# Point mutations in a nanobody against an IPT/TIG domain-containing protein

The target is an IPT/TIG domain-containing protein from Myxococcota.

Target sequence: MLSVRAARPLLLAFLCAAPSLTACGDDDPKLKVTNLSPDKGDSDGGTYVVIKGNRFIKDGPRNAKIYFGSRQGSIVRFQSDSELIVQAPGGKPDEVVDVLVIFDPGGQLTIKKAFKFVDKDDAGMSVDDLNTSGKTKK

Starting nanobody sequence, numbered sequentially rather than by an antibody scheme: EVQLVESGGGLVQTGGSLRLSCTASGSISSFNFMGWYRQVPGTQYELVAGINDDGSTNYEDSVKGRFTISRDNAKNTLYLQMNSLKPEDTGMYYCAGILKRTNPSSWGQGTQVTVSS

This is the structural model for those sequences.
């Protein structure tokens, strides 16, 4: 029996559960992201966010990068095979952005329109800016 | 870059024990996650045991109760105590981790564990 140590070829093929096949949410044990919580954070940045998914660590540790829109966040901890703790960057108040996770190995995975930056001044107000006509400045 | 070096592998009979060590060239507190992975040639890596910076652990089902992961931050060393070894535990064992800052993954070179019947 010969070892094939030069090969991690199986990692080569773990691209994002590509949306072209609607493969997101497959029951197969594949690398995926499904949602995140919380889905909003201070526009000054620093919000801790749990990214939920599958296969984050079981097939090998992965280098990871995360983007909230065009702005890079920080990977804080690979909590489990299904939870990745990250820290969101700052952003423009009221902007809703895609969240992109890039795993190496593994590829890129996107949660569309998954996170909203909010002004912390609005955190002390009622939820008017969420429920009203939006006439308040943000 | 933090380098990881494994040791403690070898040949052991079924029912025996081994303790693997993984020494880091820098502080292991700089990892948000460290783990032991094993590979039988021609197969995928599989996580055997992992430990987070908060001390929480994760074990593959087949090793629960037999293997224990731990770390000693003062010695910058991650350990895997393997008891009640079985032939199916045979494989190359790698120490690996994910750094908190910049977050590149880091892998050791591996140490062979062979369990004879």
């Amino acid at each position: 029996m010969l070892s094939v140590r030069a090969a991690r070829p199986l990692l080569l093929a773990f691209l994002c559960a590509a949306p072209s096949l609607t493969a997101c949410g497959d029951d197969d044990p594949k690398l995926k992201v499904t949602n995140l919580s919380p889905d909003k954070g201070d526009s000054d940045g620093g919000t801790y966010v749990v990214i939920k998914g599958n296969r984050f660590i079981k097939d090998g540790p992965r280098n990871a990068k995360i983007y909230f829109g065009s702005r890079q966040g920080s990977i804080v901890r690979f909590q489990s095979d299904s939870e990745l703790i990250v820290q969101a960057p700052g952003g423009k108040p009221d902007e809703v952005v895609d969240v992109l996770v890039i795993f190496d190995p593994g590829g890129q995975l996107t949660i569309k329109k998954a996170f909203k930056f909010v002004d912390k001044d609005d955190a002390g107000m009622s939820v008017d800016d969420l429920n009203t006509s939006g006439k308040t400045k943000k | 870059e933090v380098q990881l070096v494994e040791s403690g592998g070898g040949l052991v009979q079924t029912g025996g024990s081994l303790r693997l060590s993984c020494t880091a060239s820098g502080s292991i507190s700089s990892f948000n996650f460290m783990g032991w992975y094993r590979q039988v040639p021609g197969t995928q890596y599989e996580l055997v045991a992992g430990i987070n910076d908060d001390g929480s652990t994760n074990y593959e089902d087949s090793v629960k109760g037999r293997f224990t992961i731990s770390r000693d931050n003062a010695k910058n060393t991650l350990y895997l105590q393997m008891n009640s070894l079985k032939p199916e535990d045979t494989g190359m064992y790698y120490c690996a981790g994910i750094l908190k800052r910049t977050n590149p993954s880091s892998w050791g070179q591996g140490t062979q564990v062979t369990v004879s019947s």

Every structure and every effect on binding described here is a computational prediction, not a measurement.

1. The first mutant carries A96->V, which adds two methyl groups to a small side chain in CDR3 of the nanobody. The starting sequence has no reliably modelled position on the target, so A96 has no contacts that can be assigned. The predicted effect is negative, and alanine is retained. The mutant is not placed reliably either, which leaves the result without a structural explanation.

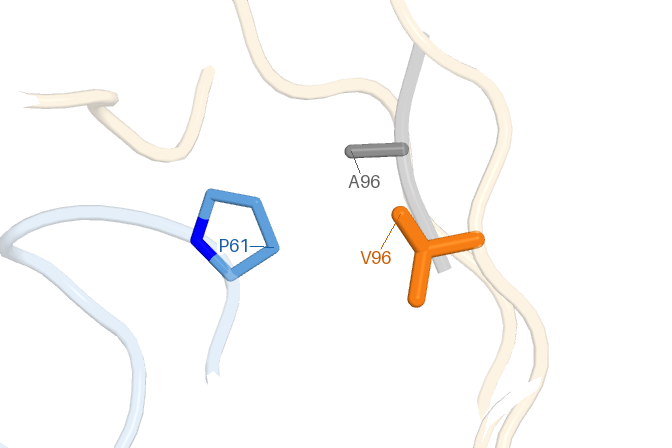
A96->V near target P61, with the old side chain in gray, the new one in orange and the target residue in blue. Dashes in these pictures mark polar contacts in a single prediction; the description keeps to bonds found in a majority of the models.

2. In CDR2, D53->Y exchanges a short acidic side chain, with no established partner on the target, for a large aromatic one. Predicted affinity decreases, and the parent sequence is unchanged. Tyrosine is common in antibody interfaces, but here the docking remains uncertain and no contact accounts for the decline.

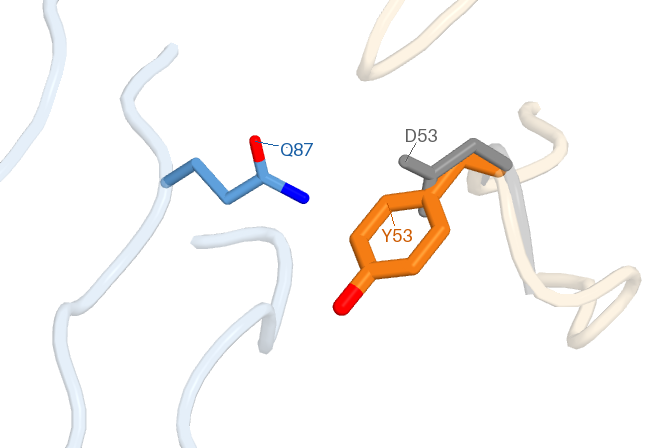
D53->Y and target Q87, with the parent nanobody superimposed on the mutant's pose.

3. The mutation F33->Q replaces an aromatic ring in CDR1 with a flexible polar amide. What F33 touches cannot be read from the uncertain starting complex. The modelled interface deteriorates, so phenylalanine stays. The mutant also lacks a dependable binding mode, and the loss of a useful hydrophobic surface is only a conjecture.

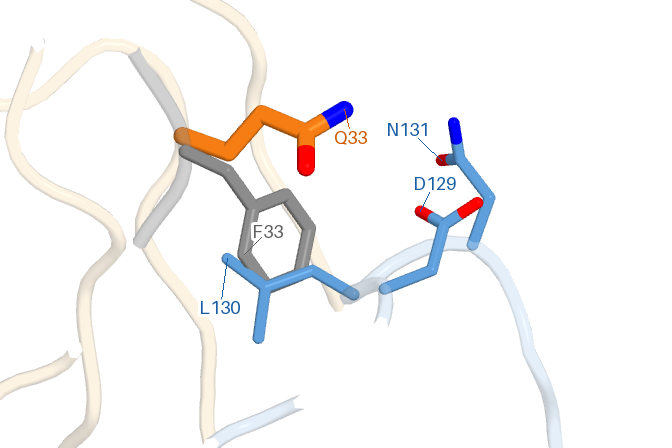
F33->Q with target D129, L130 and N131, the parent nanobody being overlaid on the mutant's pose.

4. With I98->R, a branched hydrocarbon in CDR3, again without assignable contacts, becomes a long, positively charged side chain. This mutation is predicted to weaken binding and is not carried forward. Neither version of the nanobody settles convincingly on the target, so the structures cannot say whether charge or shape is responsible.

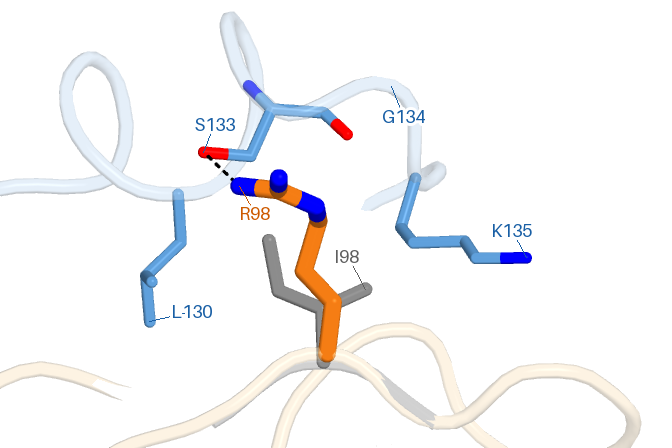
I98->R with target L130, S133, G134 and K135, after superposition of the parent nanobody on the mutant's pose.

5. The mutation S105->P removes a hydroxyl group from CDR3 and closes the side chain onto the backbone. The serine has no defined target contacts in the parent sequence. The predicted effect is positive, and the mutant becomes the new parent sequence. The nanobody now adopts a credible pose, in which its P105 rests against target P61 and R62, both in a loop. Proline restricts backbone rotation and offers a compact nonpolar ring, so it may both hold CDR3 in a suitable shape and supply a surface that fits this loop.

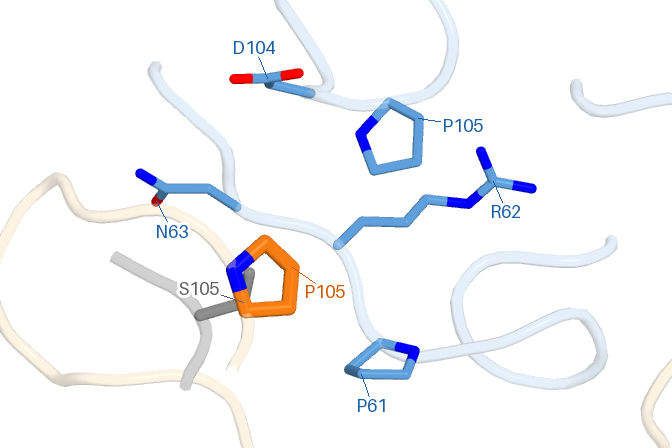
S105->P in the nanobody, shown with target P61, R62, N63, D104 and P105.

6. In G97->I, a bulky, branched residue takes the place of a CDR3 glycine that only grazes target P61. Predicted affinity decreases sharply, and glycine is kept. The mutant can no longer be placed on the target with confidence. There may be too little room for a side chain here, or the loop may need a backbone conformation that glycine adopts easily and isoleucine does not.

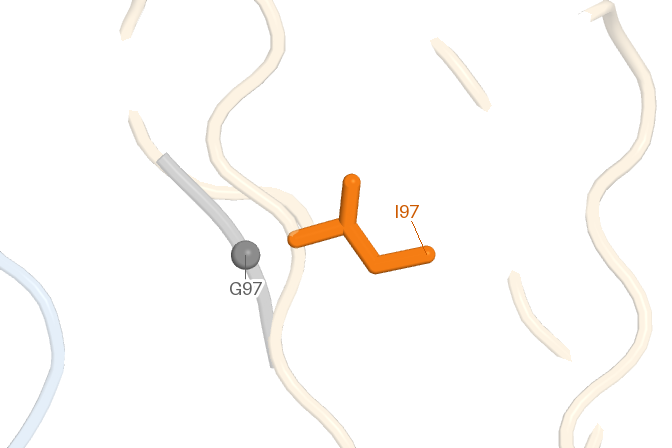
G97->I with the mutant superimposed on the parent's pose, where no target residue lies close enough to be drawn.

7. The mutation T102->F puts an aromatic ring in CDR3 where a small polar threonine lies against target K65. The modelled interface improves greatly, and F102 joins P105 in the parent sequence. The phenylalanine spreads across target N63, A64, K65, I102 and D104, all in strands, while the backbone of nanobody L99 gains a hydrogen bond to target N63. A broad, flat ring can cover both a hydrophobic residue and the nonpolar portions of its polar neighbours. This wider packing probably also steadies CDR3 where its backbone can bond to the target.

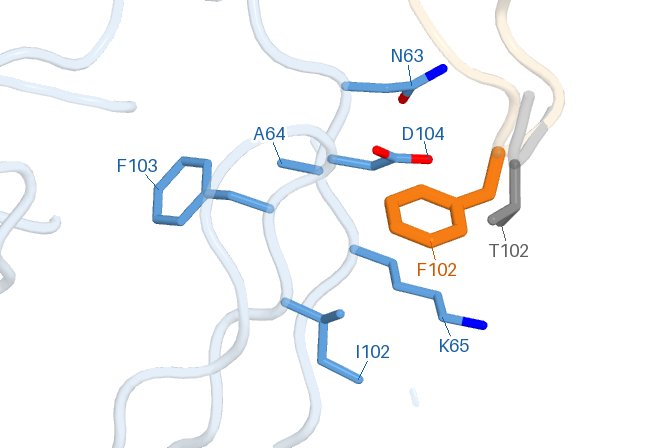
T102->F with target N63, A64, K65, I102, F103 and D104, the parent nanobody being overlaid on the mutant's pose.

8. Nanobody P104, in CDR3, makes only marginal contact with target D104, and P104->K places a flexible, positively charged side chain at this position. The predicted effect is strongly negative, and the mutation is discarded. The lysine forms no salt bridge with the aspartate and finds no other stable partner. The nanobody shifts, so that its P105 gains contact with target N63 while its F33 loses target F78 and its I98 loses target R62 and N63. The proline therefore seems to matter more for loop shape than for direct contact.

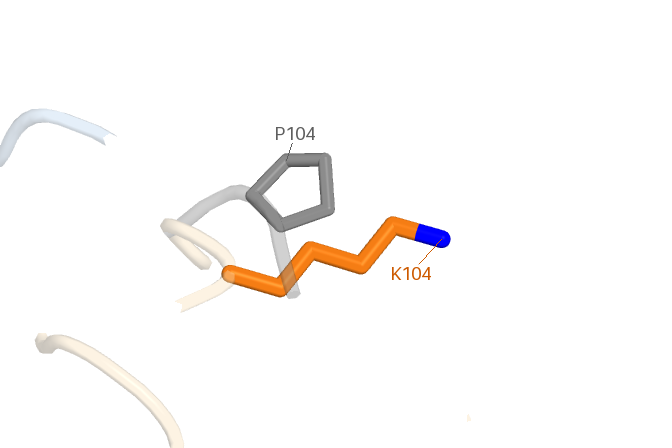
P104->K with the parent nanobody superimposed on the mutant's pose and no target residue near enough to be drawn.

9. The mutation I98->Y enlarges a CDR3 residue that, in the present parent sequence, nestles among target P61, R62, N63 and F78. It is predicted to weaken binding substantially, and isoleucine remains. No trustworthy arrangement of the complex emerges for the mutant. A plausible reading is that the space between the target loop and F78 suits a compact aliphatic group but cannot take a longer, rigid ring with a polar tip.

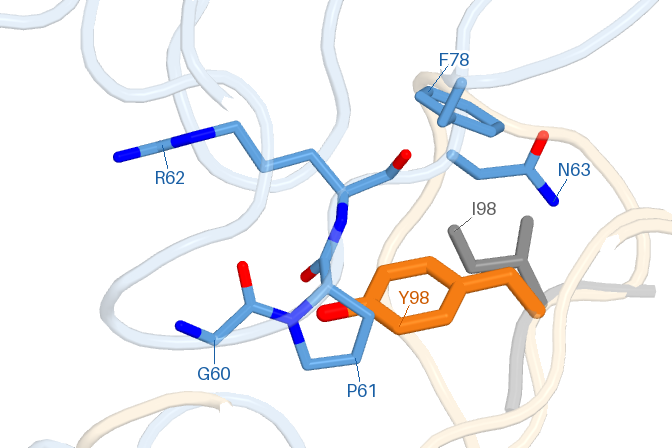
I98->Y with target G60, P61, R62, N63 and F78, the mutant being overlaid on the parent's pose.

10. In F102->L, the CDR3 ring that covers target N63, A64, K65, I102 and D104 is exchanged for an aliphatic side chain that is also hydrophobic. The modelled interface deteriorates markedly, so the parent sequence keeps F102. Leucine reaches only target K65, as threonine did. The backbone hydrogen bonds from nanobody L99 and R101 to target N63 disappear, as does the contact of framework W107 with target P9. Hydrophobicity alone appears insufficient, and the area and flatness of the ring are the likelier source of its advantage.

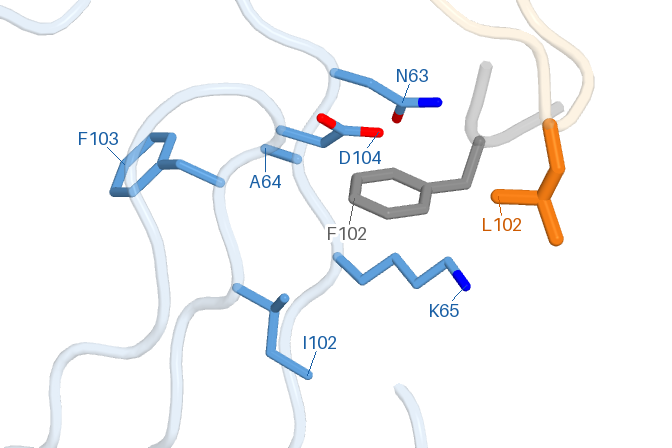
F102->L beside target N63, A64, K65, I102, F103 and D104.

11. The mutation F102->I replaces the same phenylalanine, with its contacts on the strand surface around target A64 and K65, by a side chain that branches closer to the backbone. Predicted affinity decreases steeply, and the parent sequence again stands. This mutant has no well-defined pose from which to read contacts. Together with threonine and leucine, it suggests that smaller branched residues cannot stand in for the ring.

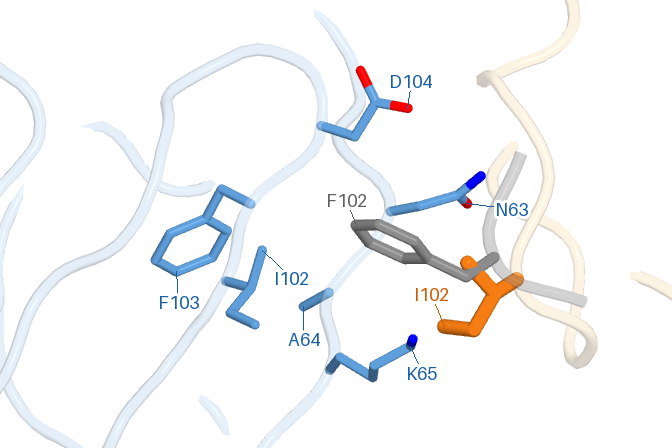
F102->I shown against target N63, A64, K65, I102, F103 and D104.

12. Nanobody L99 engages the target through a hydrogen bond from its backbone to N63, and L99->Y gives this CDR3 position a larger, aromatic side chain. The effect on predicted binding is large and negative, and leucine is retained. The nanobody docks in a different way, with its Y99 against target Y48. A residue that bonds through its backbone is thus not necessarily free to vary, perhaps because its side chain helps to set the conformation of the loop.

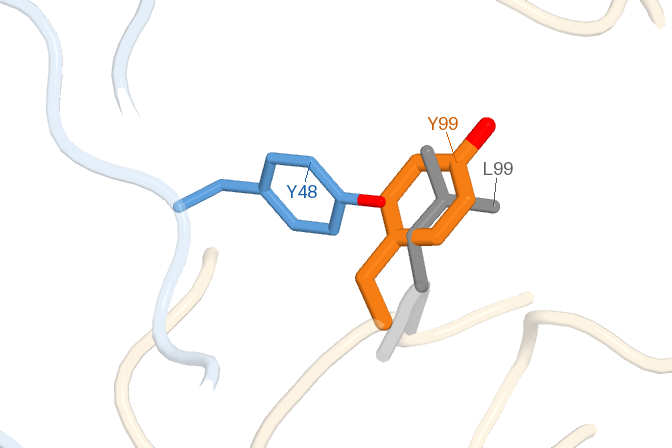
L99->Y and target Y48, with the parent nanobody superimposed on the mutant's pose.

13. The mutation I98->D introduces a short, negatively charged side chain where the CDR3 isoleucine contacts target P61, R62, N63 and F78. The modelled interface deteriorates severely, and the mutation is not kept. Although target R62 might seem a partner for aspartate, the mutant has no reliable docking position. Burying a carboxylate beside proline and phenylalanine would be costly, and the site probably needs nonpolar character as well as the compact shape that tyrosine lacks.

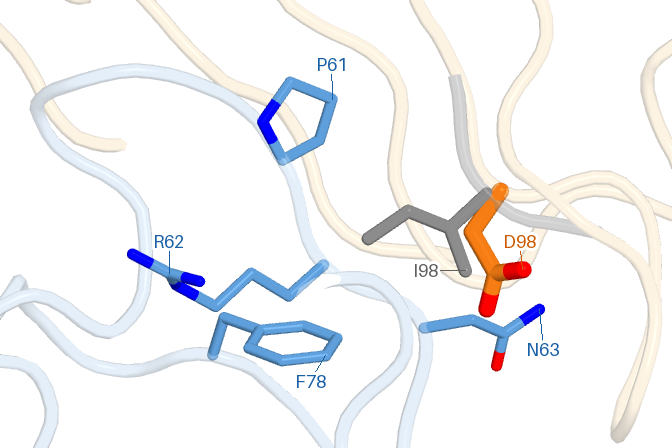
I98->D with target P61, R62, N63 and F78, after superposition of the mutant on the parent's pose.

14. In P105->A, a methyl group replaces the CDR3 proline ring, which at this stage lies against two target prolines, P61 and P105. The mutation is predicted to weaken binding considerably, so proline stays. Alanine still touches target P61, and its backbone forms a hydrogen bond to target N63. However, the nanobody moves, separating its F33 from target F78, its F102 from target I102 and its W107 from target P9. As with serine, the likely deficit is the backbone constraint and packing surface of the ring, for which a new hydrogen bond does not compensate.

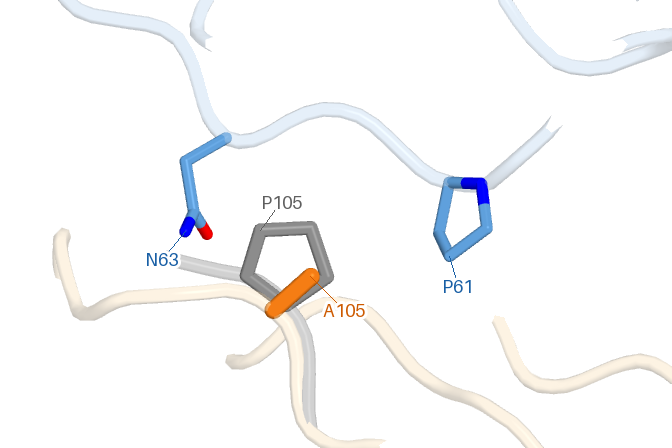
P105->A with target P61 and N63, the parent nanobody being overlaid on the mutant's pose.

15. The mutation P104->A makes the same substitution at the neighbouring CDR3 proline, which merely brushes target D104. Predicted affinity decreases by a wide margin, leaving the parent sequence as it is. Alanine has no persistent target contact, and the pose is displaced. Nanobody N103 and P105 gain contacts with target I75 and N63, respectively. Meanwhile, nanobody F33 leaves target F78, nanobody N52 loses its hydrogen bond to the backbone of that residue, and nanobody I98 parts from target R62. Since residues as different as lysine and alanine have similar consequences, the loss of proline's rigidity is the most economical explanation.

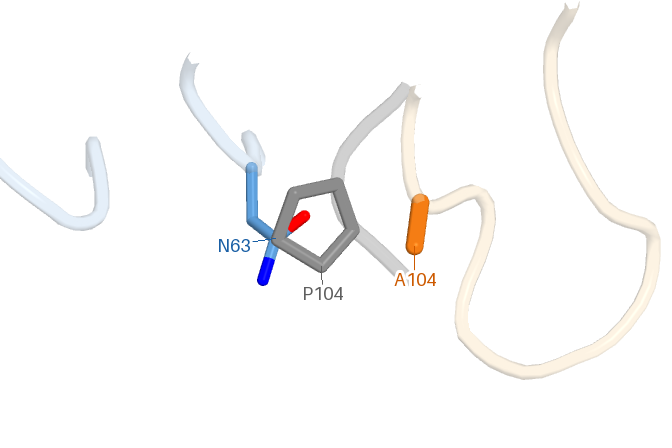
P104->A and target N63, with the parent nanobody superimposed on the mutant's pose.

16. In CDR1, N32->Y substitutes a large aromatic side chain for a small amide that lightly touches target I75. Predicted affinity increases, and the mutation is carried forward. Y32 lies against both I75 and F78 on a target strand. Elsewhere, nanobody P105 regains contact with target R62, while nanobody F33 gives up target F78 and nanobody W107 gives up target G60. The tyrosine appears to take over F78 from its neighbour and probably covers this hydrophobic patch better than asparagine can.

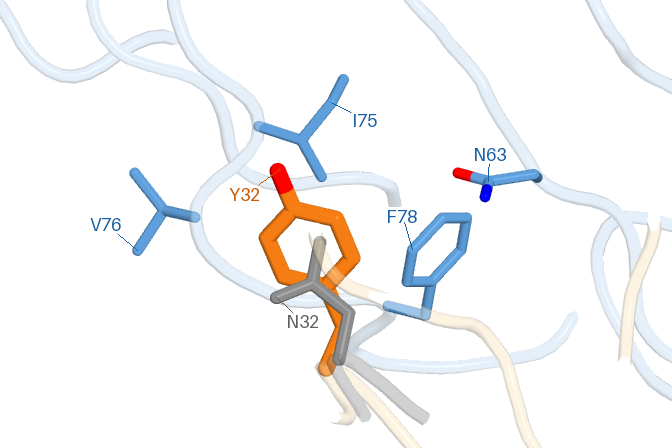
N32->Y alongside target N63, I75, V76 and F78.

The best design overall combines S105->P, T102->F and N32->Y. Its interface is modelled with confidence, and its predicted binding is far better than that of the starting nanobody.

Final sequence: EVQLVESGGGLVQTGGSLRLSCTASGSISSFYFMGWYRQVPGTQYELVAGINDDGSTNYEDSVKGRFTISRDNAKNTLYLQMNSLKPEDTGMYYCAGILKRFNPPSWGQGTQVTVSS

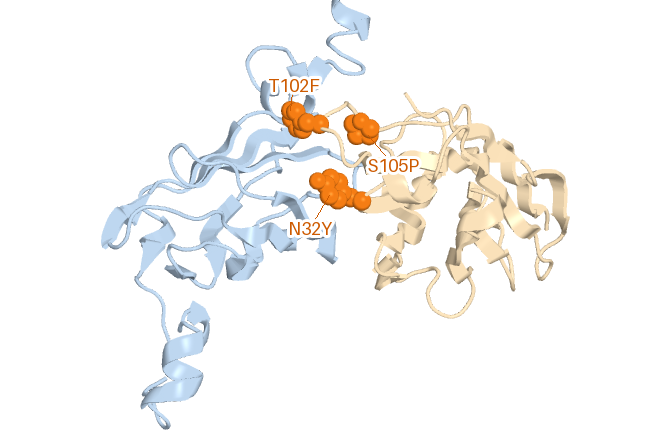
The whole final complex, with the target in pale blue, the nanobody in pale orange and the side chains that differ from the starting sequence as orange spheres.

The predictions favor a binder that covers the target loop from I57 to R62 and the adjoining strand surface, with CDR3 at the centre. Target P61 is surrounded by nanobody Y37, A96, I98, P105 and W107, while target N63 forms hydrogen bonds with the backbone of nanobody L99, R101 and N103. In CDR2, D54 makes a salt bridge with target R77, and N52 and N58 bond to the backbone of target F78 and Q79, respectively. Framework Y37 and L47 bond to the backbone of target I57 and K58, respectively. These CDR2 and framework contacts are untested by mutation, so their individual importance is unknown.

Among the nanobody side chains compared, the predictions favor aromatic rings over the target's strands: phenylalanine at position 102 for the surface around target A64 and K65, and tyrosine at position 32 for target I75 and F78. They favor a compact, nonpolar isoleucine at position 98, along with glycine at 97, leucine at 99 and prolines at 104 and 105, which probably maintain the shape of CDR3. The changes they disfavor are added bulk at 97 or 99, a charged or large aromatic residue at 98, a smaller branched residue at 102, and the replacement of either proline, even the one that scarcely meets the target.